# Tuning a minibinder against the CRISPR-associated exonuclease Cas4

The target, bacterial Cas4: MRGHDLTVTDVRQHVYCPRIPYYRYNMPLERPVTAKMDLGKEEHESAAAKEARRTLKAYGIKKGERRFGVNLYSEHLRLRGKIDMVIFTPQEVIPVEYKMTSGVGLHHKCQLAAYAMLAEHTCSRTVSRAFAYLTPAKRAVEIPITAAMRDYVRKVLEELRASMEREQLPGPTPYRKRCTGCEYRRFCGDVLTGGS

The starting minibinder, 89 residues long: MSEIERLFAEVEREISRVLGGSPEKMREAEEILALLRIAAEQPLSREERRQLRFEVARKLQRLLGLVANAEEERFVQILIKLVHAVFNQ

The two are predicted to dock like this:
Amino acid sequence: MRGHDLTVTDVRQHVYCPRIPYYRYNMPLERPVTAKMDLGKEEHESAAAKEARRTLKAYGIKKGERRFGVNLYSEHLRLRGKIDMVIFTPQEVIPVEYKMTSGVGLHHKCQLAAYAMLAEHTCSRTVSRAFAYLTPAKRAVEIPITAAMRDYVRKVLEELRASMEREQLPGPTPYRKRCTGCEYRRFCGDVLTGGS
Amino acid sequence: MSEIERLFAEVEREISRVLGGSPEKMREAEEILALLRIAAEQPLSREERRQLRFEVARKLQRLLGLVANAEEERFVQILIKLVHAVFNQ
Repeated sequence: MRGHDLTVTDVRQHVYCPRIPYYRYNMPLERPVTAKMDLGKEEHESAAAKEARRTLKAYGIKKGERRFGVNLYSEHLRLRGKIDMVIFTPQEVIPVEYKMTSGVGLHHKCQLAAYAMLAEHTCSRTVSRAFAYLTPAKRAVEIPITAAMRDYVRKVLEELRASMEREQLPGPTPYRKRCTGCEYRRFCGDVLTGGS
Repeated sequence: MSEIERLFAEVEREISRVLGGSPEKMREAEEILALLRIAAEQPLSREERRQLRFEVARKLQRLLGLVANAEEERFVQILIKLVHAVFNQ
């Protein structure tokens, strides 16, 4: 059904590789049950590690209200998402997303900008910055939410909707190292058959 | 000869040689080919084309799960190229 709202995850995935949303929506593949082999990993996060990423101090903020697992929606963008934490101060609304990665790529920055735009529409307040919390490093990375990033989010939304409407396999990511761990590698075949 | 017809011909030449020892693999691959012929040759509505694409995807995923060696993997990769060529025209 084409009138379906997009998610912030769709935005992140499109920036990572345009073929990932294709294999989720236009030529859907069922993931194998092997994802359950990782069932115990989230249960091993200590209460201390969880508290560390949730404190205001981790983000250099002295006072503010925290809300967790916040559902965000914008009718204008026709976009929804659920962000890990939002920090409210008298002057700011600050989205925070937890990441299991060692760094922050463009797809993560685009994801946070999309969350910022959703928060702006939900709260009627401007969002100037967001954070990615890198769980392995136990460190928050500040991401400025600029006009250029907002424009880029809008461009990604347009591209993603156009791609979904065309129902054709898009070109792959130019960053070939991403293909090494891609769960769609065998089905995509781009690197297995000579990359063309 | 179009890329699609070249890929059809290549798959058809190799299917029995590579998969003929397994009735299950052979059945899945032949069913995929039949659906691809319909998608390539018949005028289809958007809904009909989507239904065929979804069915091909499901069968292809099952066939990939049955692949036992490098020769079969190479064959299925050619079949995957054909799948994409048919649904991207």

The site on Cas4 brings together three stretches of helix and loop: Y22 to R31, M164 to L169 with the acidic E165 and E167, and R186 to S196 with the aromatic F187. The binder meets them with helices 3 and 4.

All structures here are computed, as is every verdict on whether binding rises, falls or holds; nothing is measured. Mutations are always in the binder, and each mutant is built on and compared with the parent sequence, meaning the best design so far.

## Helices 3 and 4 across the site

The first mutant combines R46Q and A57F in helix 3. R46 forms salt bridges with Cas4 E165 and E167, and A57 rests against Cas4 M27. Engagement with the target is predicted to remain steady, so the parent sequence stays. Q46 touches E167 without a salt bridge, while F57 reaches Cas4 Y22, Y23, N26, M27 and F187. Extra packing may offset the lost charge pairing.

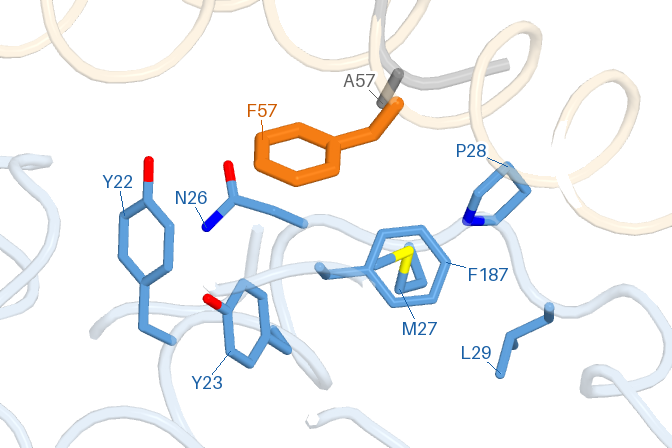
A57F near Cas4 Y22, Y23, M27 and F187, with the old side chain gray, the new one orange and target residues blue. Dashes in these pictures mark polar contacts in a single prediction; the text follows the consensus of the predictions, so the two can differ.

Next come A68E, in a loop with no lasting target contact, and I80V in helix 4, where isoleucine leans on Cas4 F187. The modelled interface binds better, and both mutations enter the parent sequence. E68 finds no steady partner, while V80 touches Cas4 G189 as well as F187. The smaller side chain may let the helix settle closer, though either mutation could be responsible.

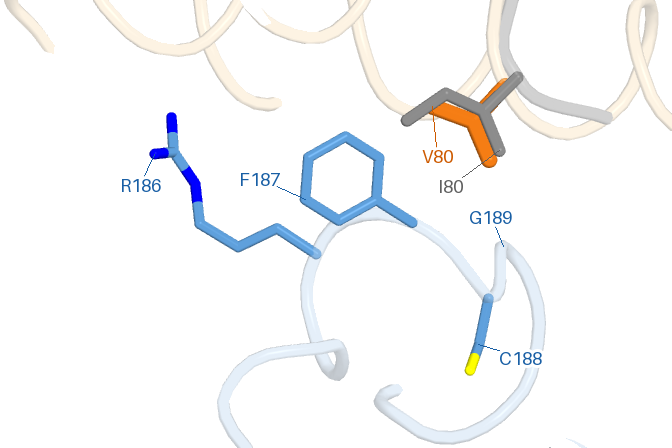
I80V beside Cas4 F187, C188 and G189.

R46K, V67D and H84V alter the arginine bridging Cas4 E165 and E167, a loop valine grazing Cas4 R186, and a helix 4 histidine hydrogen-bonded to Cas4 Y23 and the F187 backbone. This binder is predicted to be a far weaker hit than the parent sequence. K46 bridges only E165, D67 has no stable contact, and V84 loses the hydrogen bonds. Cas4 R186 also trades binder E73 for E68. Valine probably fills the histidine's polar niche poorly, but its share of the loss is uncertain.

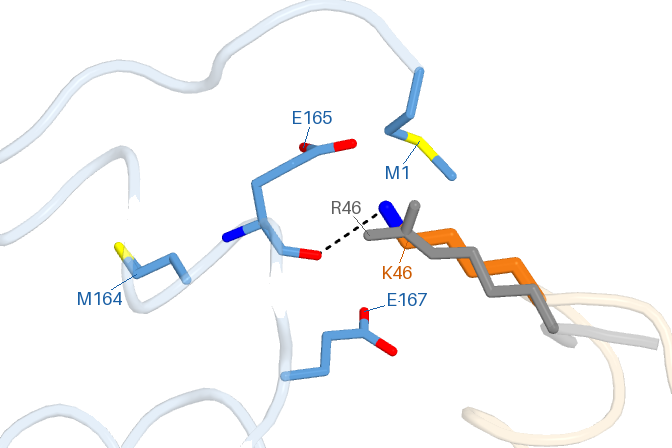
R46K beside Cas4 E165 and E167.

F54H changes a helix 3 ring lying on Cas4 P28, and V80I restores isoleucine where valine touches Cas4 F187 and G189. The model suggests that the pair leaves affinity lower than before. H54 keeps P28 and hydrogen-bonds to the Cas4 N26 backbone, but I80 misses G189, and binder H84 loses its bond to the F187 backbone. Extra bulk at position 80 may shift helix 4.

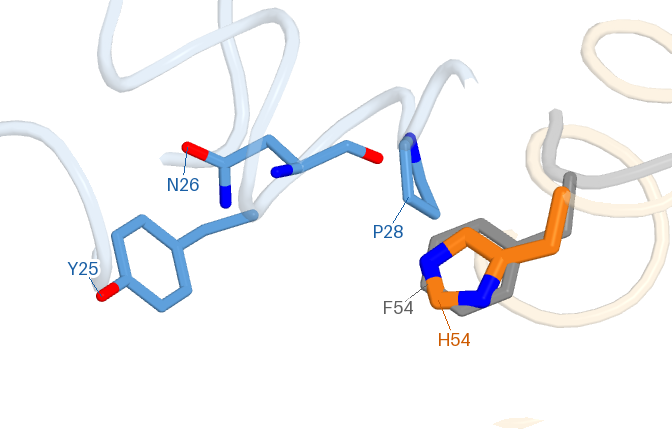
F54H with Cas4 Y25, N26 and P28.

## Charged and polar contacts

R46L and R50D replace arginines paired with the target's E165/E167 patch, while F87Y changes a helix 4 ring that brushes Cas4 E167 and Q168. When they are introduced, the predicted complex is far weaker. The binder cannot be placed reliably, so its new contacts are unknown. Removing positive charges and putting an aspartate opposite E167 plausibly turns attraction into repulsion.

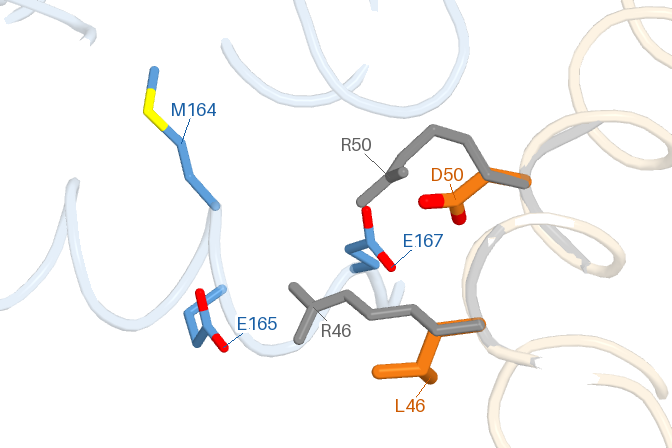
R46L and R50D, laid onto the parent's pose, near Cas4 E165 and E167.

Another mutant carries F54I, E73L and Q77L. F54 lies on Cas4 P28, while in helix 4, E73 forms a salt bridge with Cas4 R186 and Q77 hydrogen-bonds to that arginine's backbone. Together the mutations are expected to yield a looser binder. I54 keeps P28, L73 only skims R186, and L77 meets Cas4 L192; binder R50 also loses its salt bridge. The greasy contact seems a poor trade for the polar grip on R186.

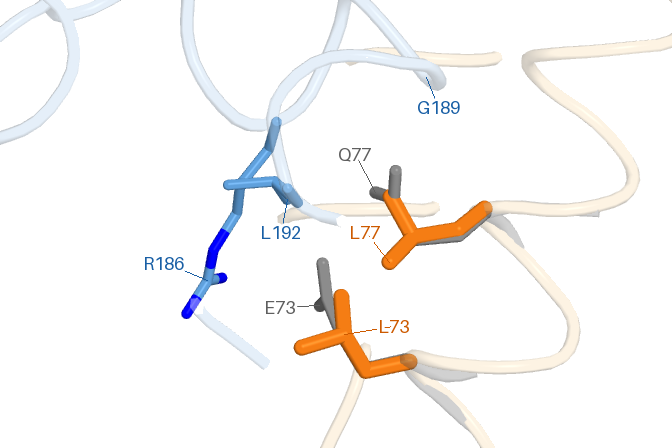
Q77L and E73L near Cas4 R186, G189 and L192.

Q61K and N88K sit on different helices. Q61 touches Cas4 L29, E30 and F187 and bonds to the E30 backbone, while N88 hydrogen-bonds with Cas4 Q168 and the L169 backbone. Predicted engagement fades sharply. K61 gains a salt bridge to E30 but loses the backbone bond and F187, and K88 hardly reaches Q168. A flexible charge pair apparently cannot make up for closely fitted amides.

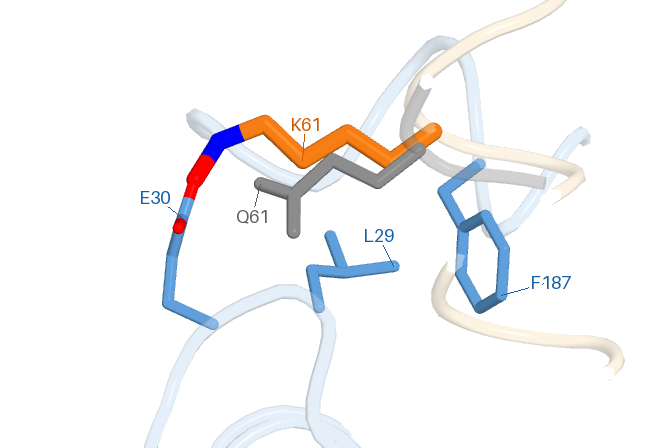
Q61K with Cas4 L29, E30 and F187.

## The P28 loop and the acidic patch

F54L, A57F and N88T change residues that contact Cas4 P28, M27 and Q168/L169, respectively. For this mutant, the computed interface binds far worse. L54 shifts to Cas4 N26, F57 meets Y22 and F187, and T88 touches L169 without hydrogen bonds. Binder R53 and Q61 lose their bonds to the target backbone too. Since A57F appeared earlier in a neutral mutant, the trouble may lie with the other mutations or the combination.

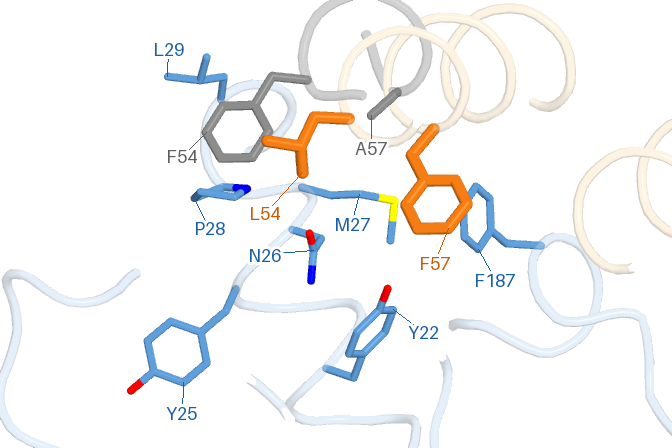
A57F and F54L among Cas4 Y22, N26, M27, P28 and F187.

R46N and F54M revisit the arginine on Cas4 E165 and E167 and the ring on Cas4 P28. The prediction is a weaker hit than the parent sequence. M54 still lies against P28, but N46 holds no steady contact. Short, neutral asparagine probably cannot span the gap to the glutamates.

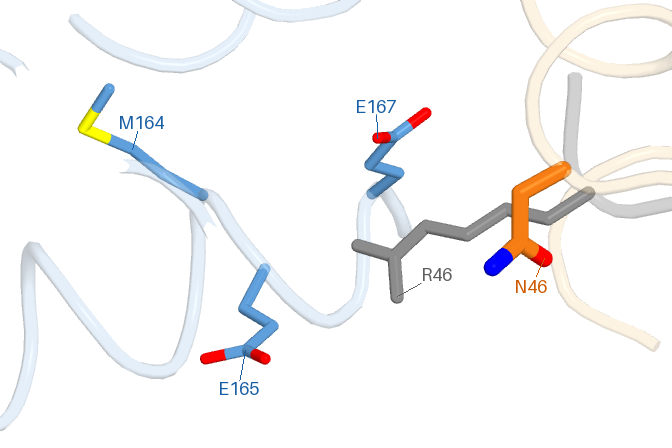
R46N opposite Cas4 M164, E165 and E167.

## Around R186 and F187

L60M, L64S and Q77D surround the same target turn. In helix 3, both leucines press against Cas4 F187, and L64 also touches R186 and bonds to it through its own backbone; Q77 bonds to the R186 backbone. The model puts affinity far lower than before. M60 scarcely meets F187, S64 retains only F187, and D77 swaps its backbone bond for a salt bridge to R186. Thinner hydrophobic cover on F187 is a likely cost.

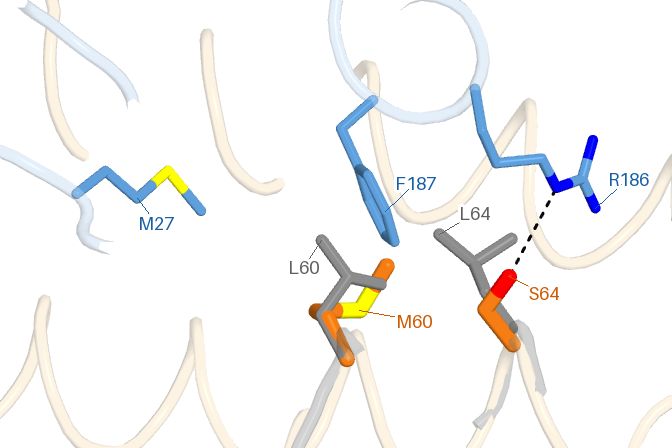
L64S and L60M with Cas4 M27, R186 and F187.

L64F enlarges the leucine on Cas4 R186 and F187, and F87S shrinks the ring brushing Cas4 E167 and Q168. With both introduced, the modelled complex is weaker. F64 keeps its neighbours but loses the backbone hydrogen bond, and S87 makes only glancing contacts. A rigid ring at 64 may hold the backbone away from R186, although losing F87 could also matter.

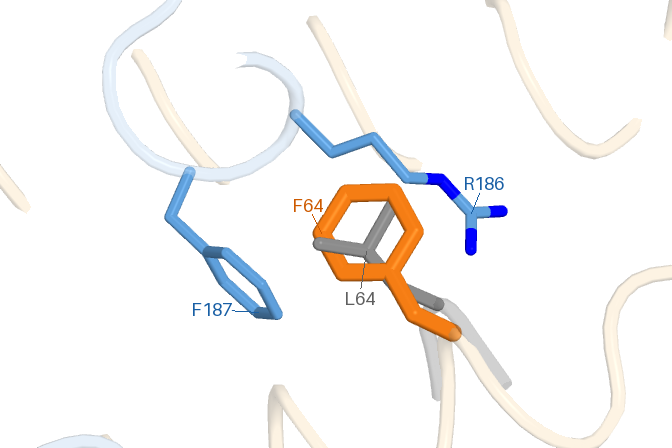
L64F against Cas4 R186 and F187.

L60K and K81R change the leucine on Cas4 F187 and a helix 4 lysine lying against Cas4 G189. Applied to this binder, they yield a far looser predicted complex. K60 still touches F187 and bonds to its backbone, while R81 leaves G189 to graze Cas4 T193 and S196. Binder R50 loses its salt bridge. Partly burying a charge beside F187 may cost more than the new bond returns.

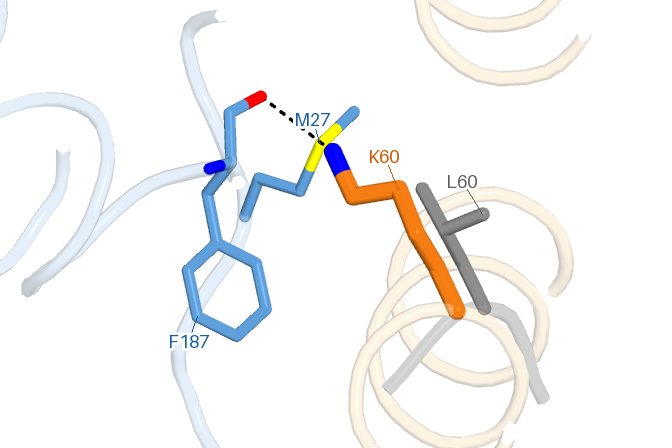
L60K beside Cas4 M27 and F187.

## The glutamates and the exposed target backbone

R46L, F54V and H84N alter the salt bridges to Cas4 E165 and E167, the contact with P28, and the histidine bonded to Y23 and the F187 backbone. Engagement is expected to fade steeply. L46 has no lasting partner, V54 keeps P28, and N84 retains the backbone bond and Cas4 L169 but loses Y23. The missing charge and the smaller side chain at 84 may both contribute.

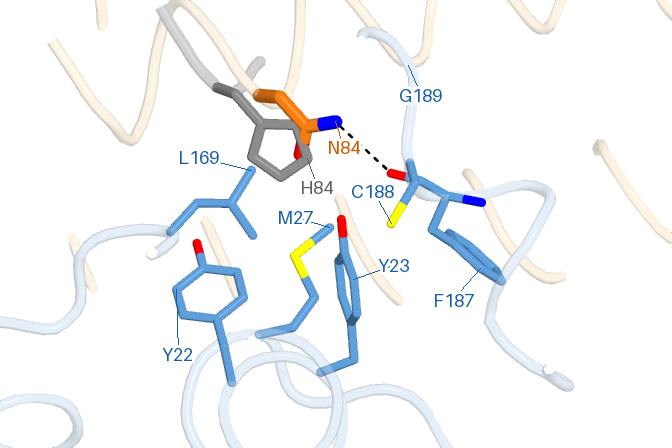
H84N among Cas4 Y23, M27, L169 and F187.

R46K returns, now with L64Q. The arginine pairs with Cas4 E165 and E167, and the leucine covers Cas4 R186 and F187. The interface is predicted to bind worse. K46 again loses the E167 salt bridge, while Q64 keeps the leucine's contacts and adds a bond to the R186 backbone. Lysine's compact charged tip may not span both glutamates, and glutamine may pay to shed water near F187.

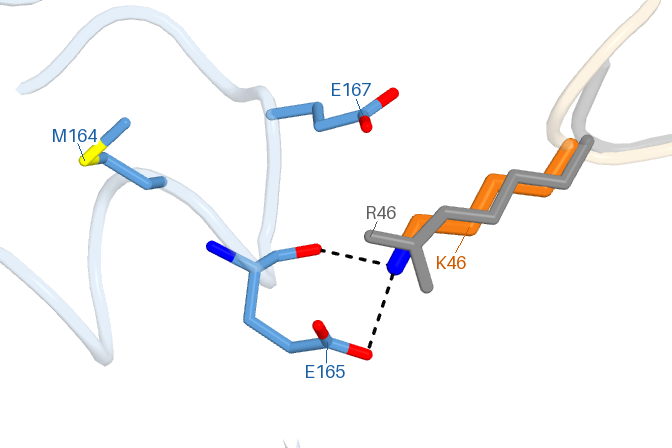
R46K facing Cas4 M164, E165 and E167.

R50K and Q61M replace an arginine paired with Cas4 E167 and the glutamine bonded to the Cas4 E30 backbone. This binder is computed to be a far weaker hit than the parent sequence. K50 only brushes E167, and M61 keeps the glutamine's neighbours without its hydrogen bond. Similar size is apparently not enough when specific polar interactions disappear.

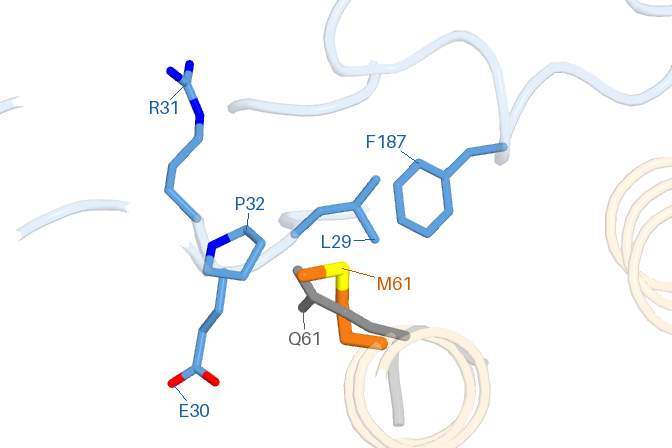
Q61M near Cas4 L29, E30 and F187.

## Near N26 and M27, and beyond the interface

V11I, F54H and F75H come together. V11 in helix 1 and F75 in helix 4 have no steady target contact, and F54 lies on Cas4 P28. The model suggests higher affinity than before, and all three join the parent sequence. H54 keeps P28 and bonds to the Cas4 N26 backbone, binder Q77 picks up Cas4 L192, and I11 and H75 stay off the target.

Histidine offers both a ring and a hydrogen bond donor, which may suit this spot. However, F54H made the same bond in the losing mutant with V80I, so either that reversion masked a benefit or the other mutations here supply the gain.

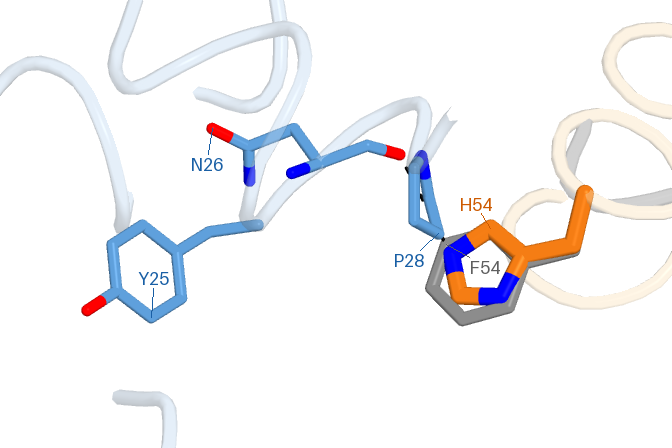
F54H beside Cas4 Y25, N26 and P28.

Q51K changes a helix 3 residue with no stable target contact, and V83I a helix 4 residue that grazes Cas4 M27. When they are introduced, the predicted complex is tighter, and both are kept. K51 remains unpartnered, I83 still only grazes M27, and binder V80 gains Cas4 C188. These contacts do not clearly explain the improvement.

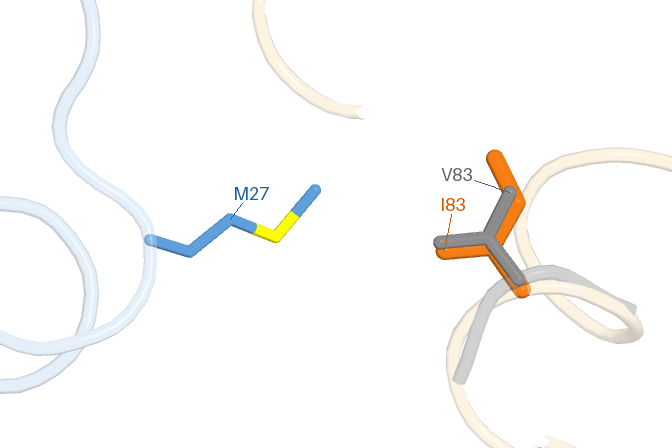
V83I near Cas4 M27.

## What this surface of Cas4 wants

The best design carries V11I, Q51K, F54H, A68E, F75H, I80V and V83I. It is predicted to bind far better than the starting design, with a confidently modelled interface.

Its sequence: MSEIERLFAEIEREISRVLGGSPEKMREAEEILALLRIAAEQPLSREERRKLRHEVARKLQRLLGLVENAEEERHVQILVKLIHAVFNQ

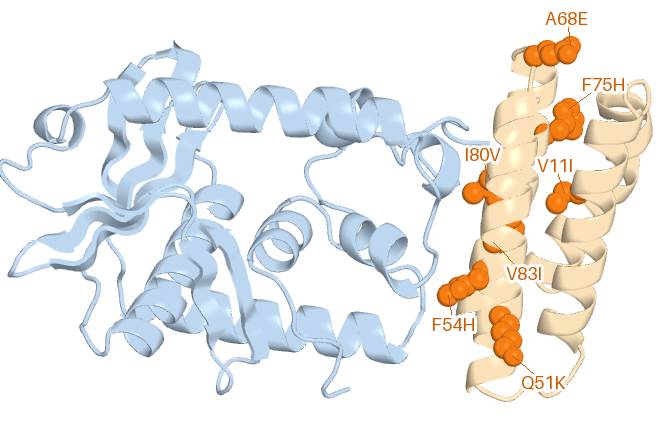
The whole final complex, with Cas4 pale blue, the binder pale orange and side chains that differ from the start as orange spheres.

The predictions favor arginines at binder positions 46 and 50 facing the target's E165/E167 patch, alongside R53, which is never varied. Around Cas4 F187 they favor leucines at 60 and 64 and a compact valine at 80. Binder E73 pairs with Cas4 R186, while Q61, Q77, H84 and N88 supply polar groups that reach the target backbone. H54 can add another such bond while still covering Cas4 P28.

The predictions disfavor mutants that trade the arginines at 46 or 50 for lysine, leucine or short polar residues, put charged or polar side chains at 60 or 64, or give up backbone hydrogen bonds for new salt bridges or greasy contacts. Because the mutations come in groups, these preferences are inferences. Every improved mutant also changes a position with no steady target contact, so the rest of the binder deserves attention too.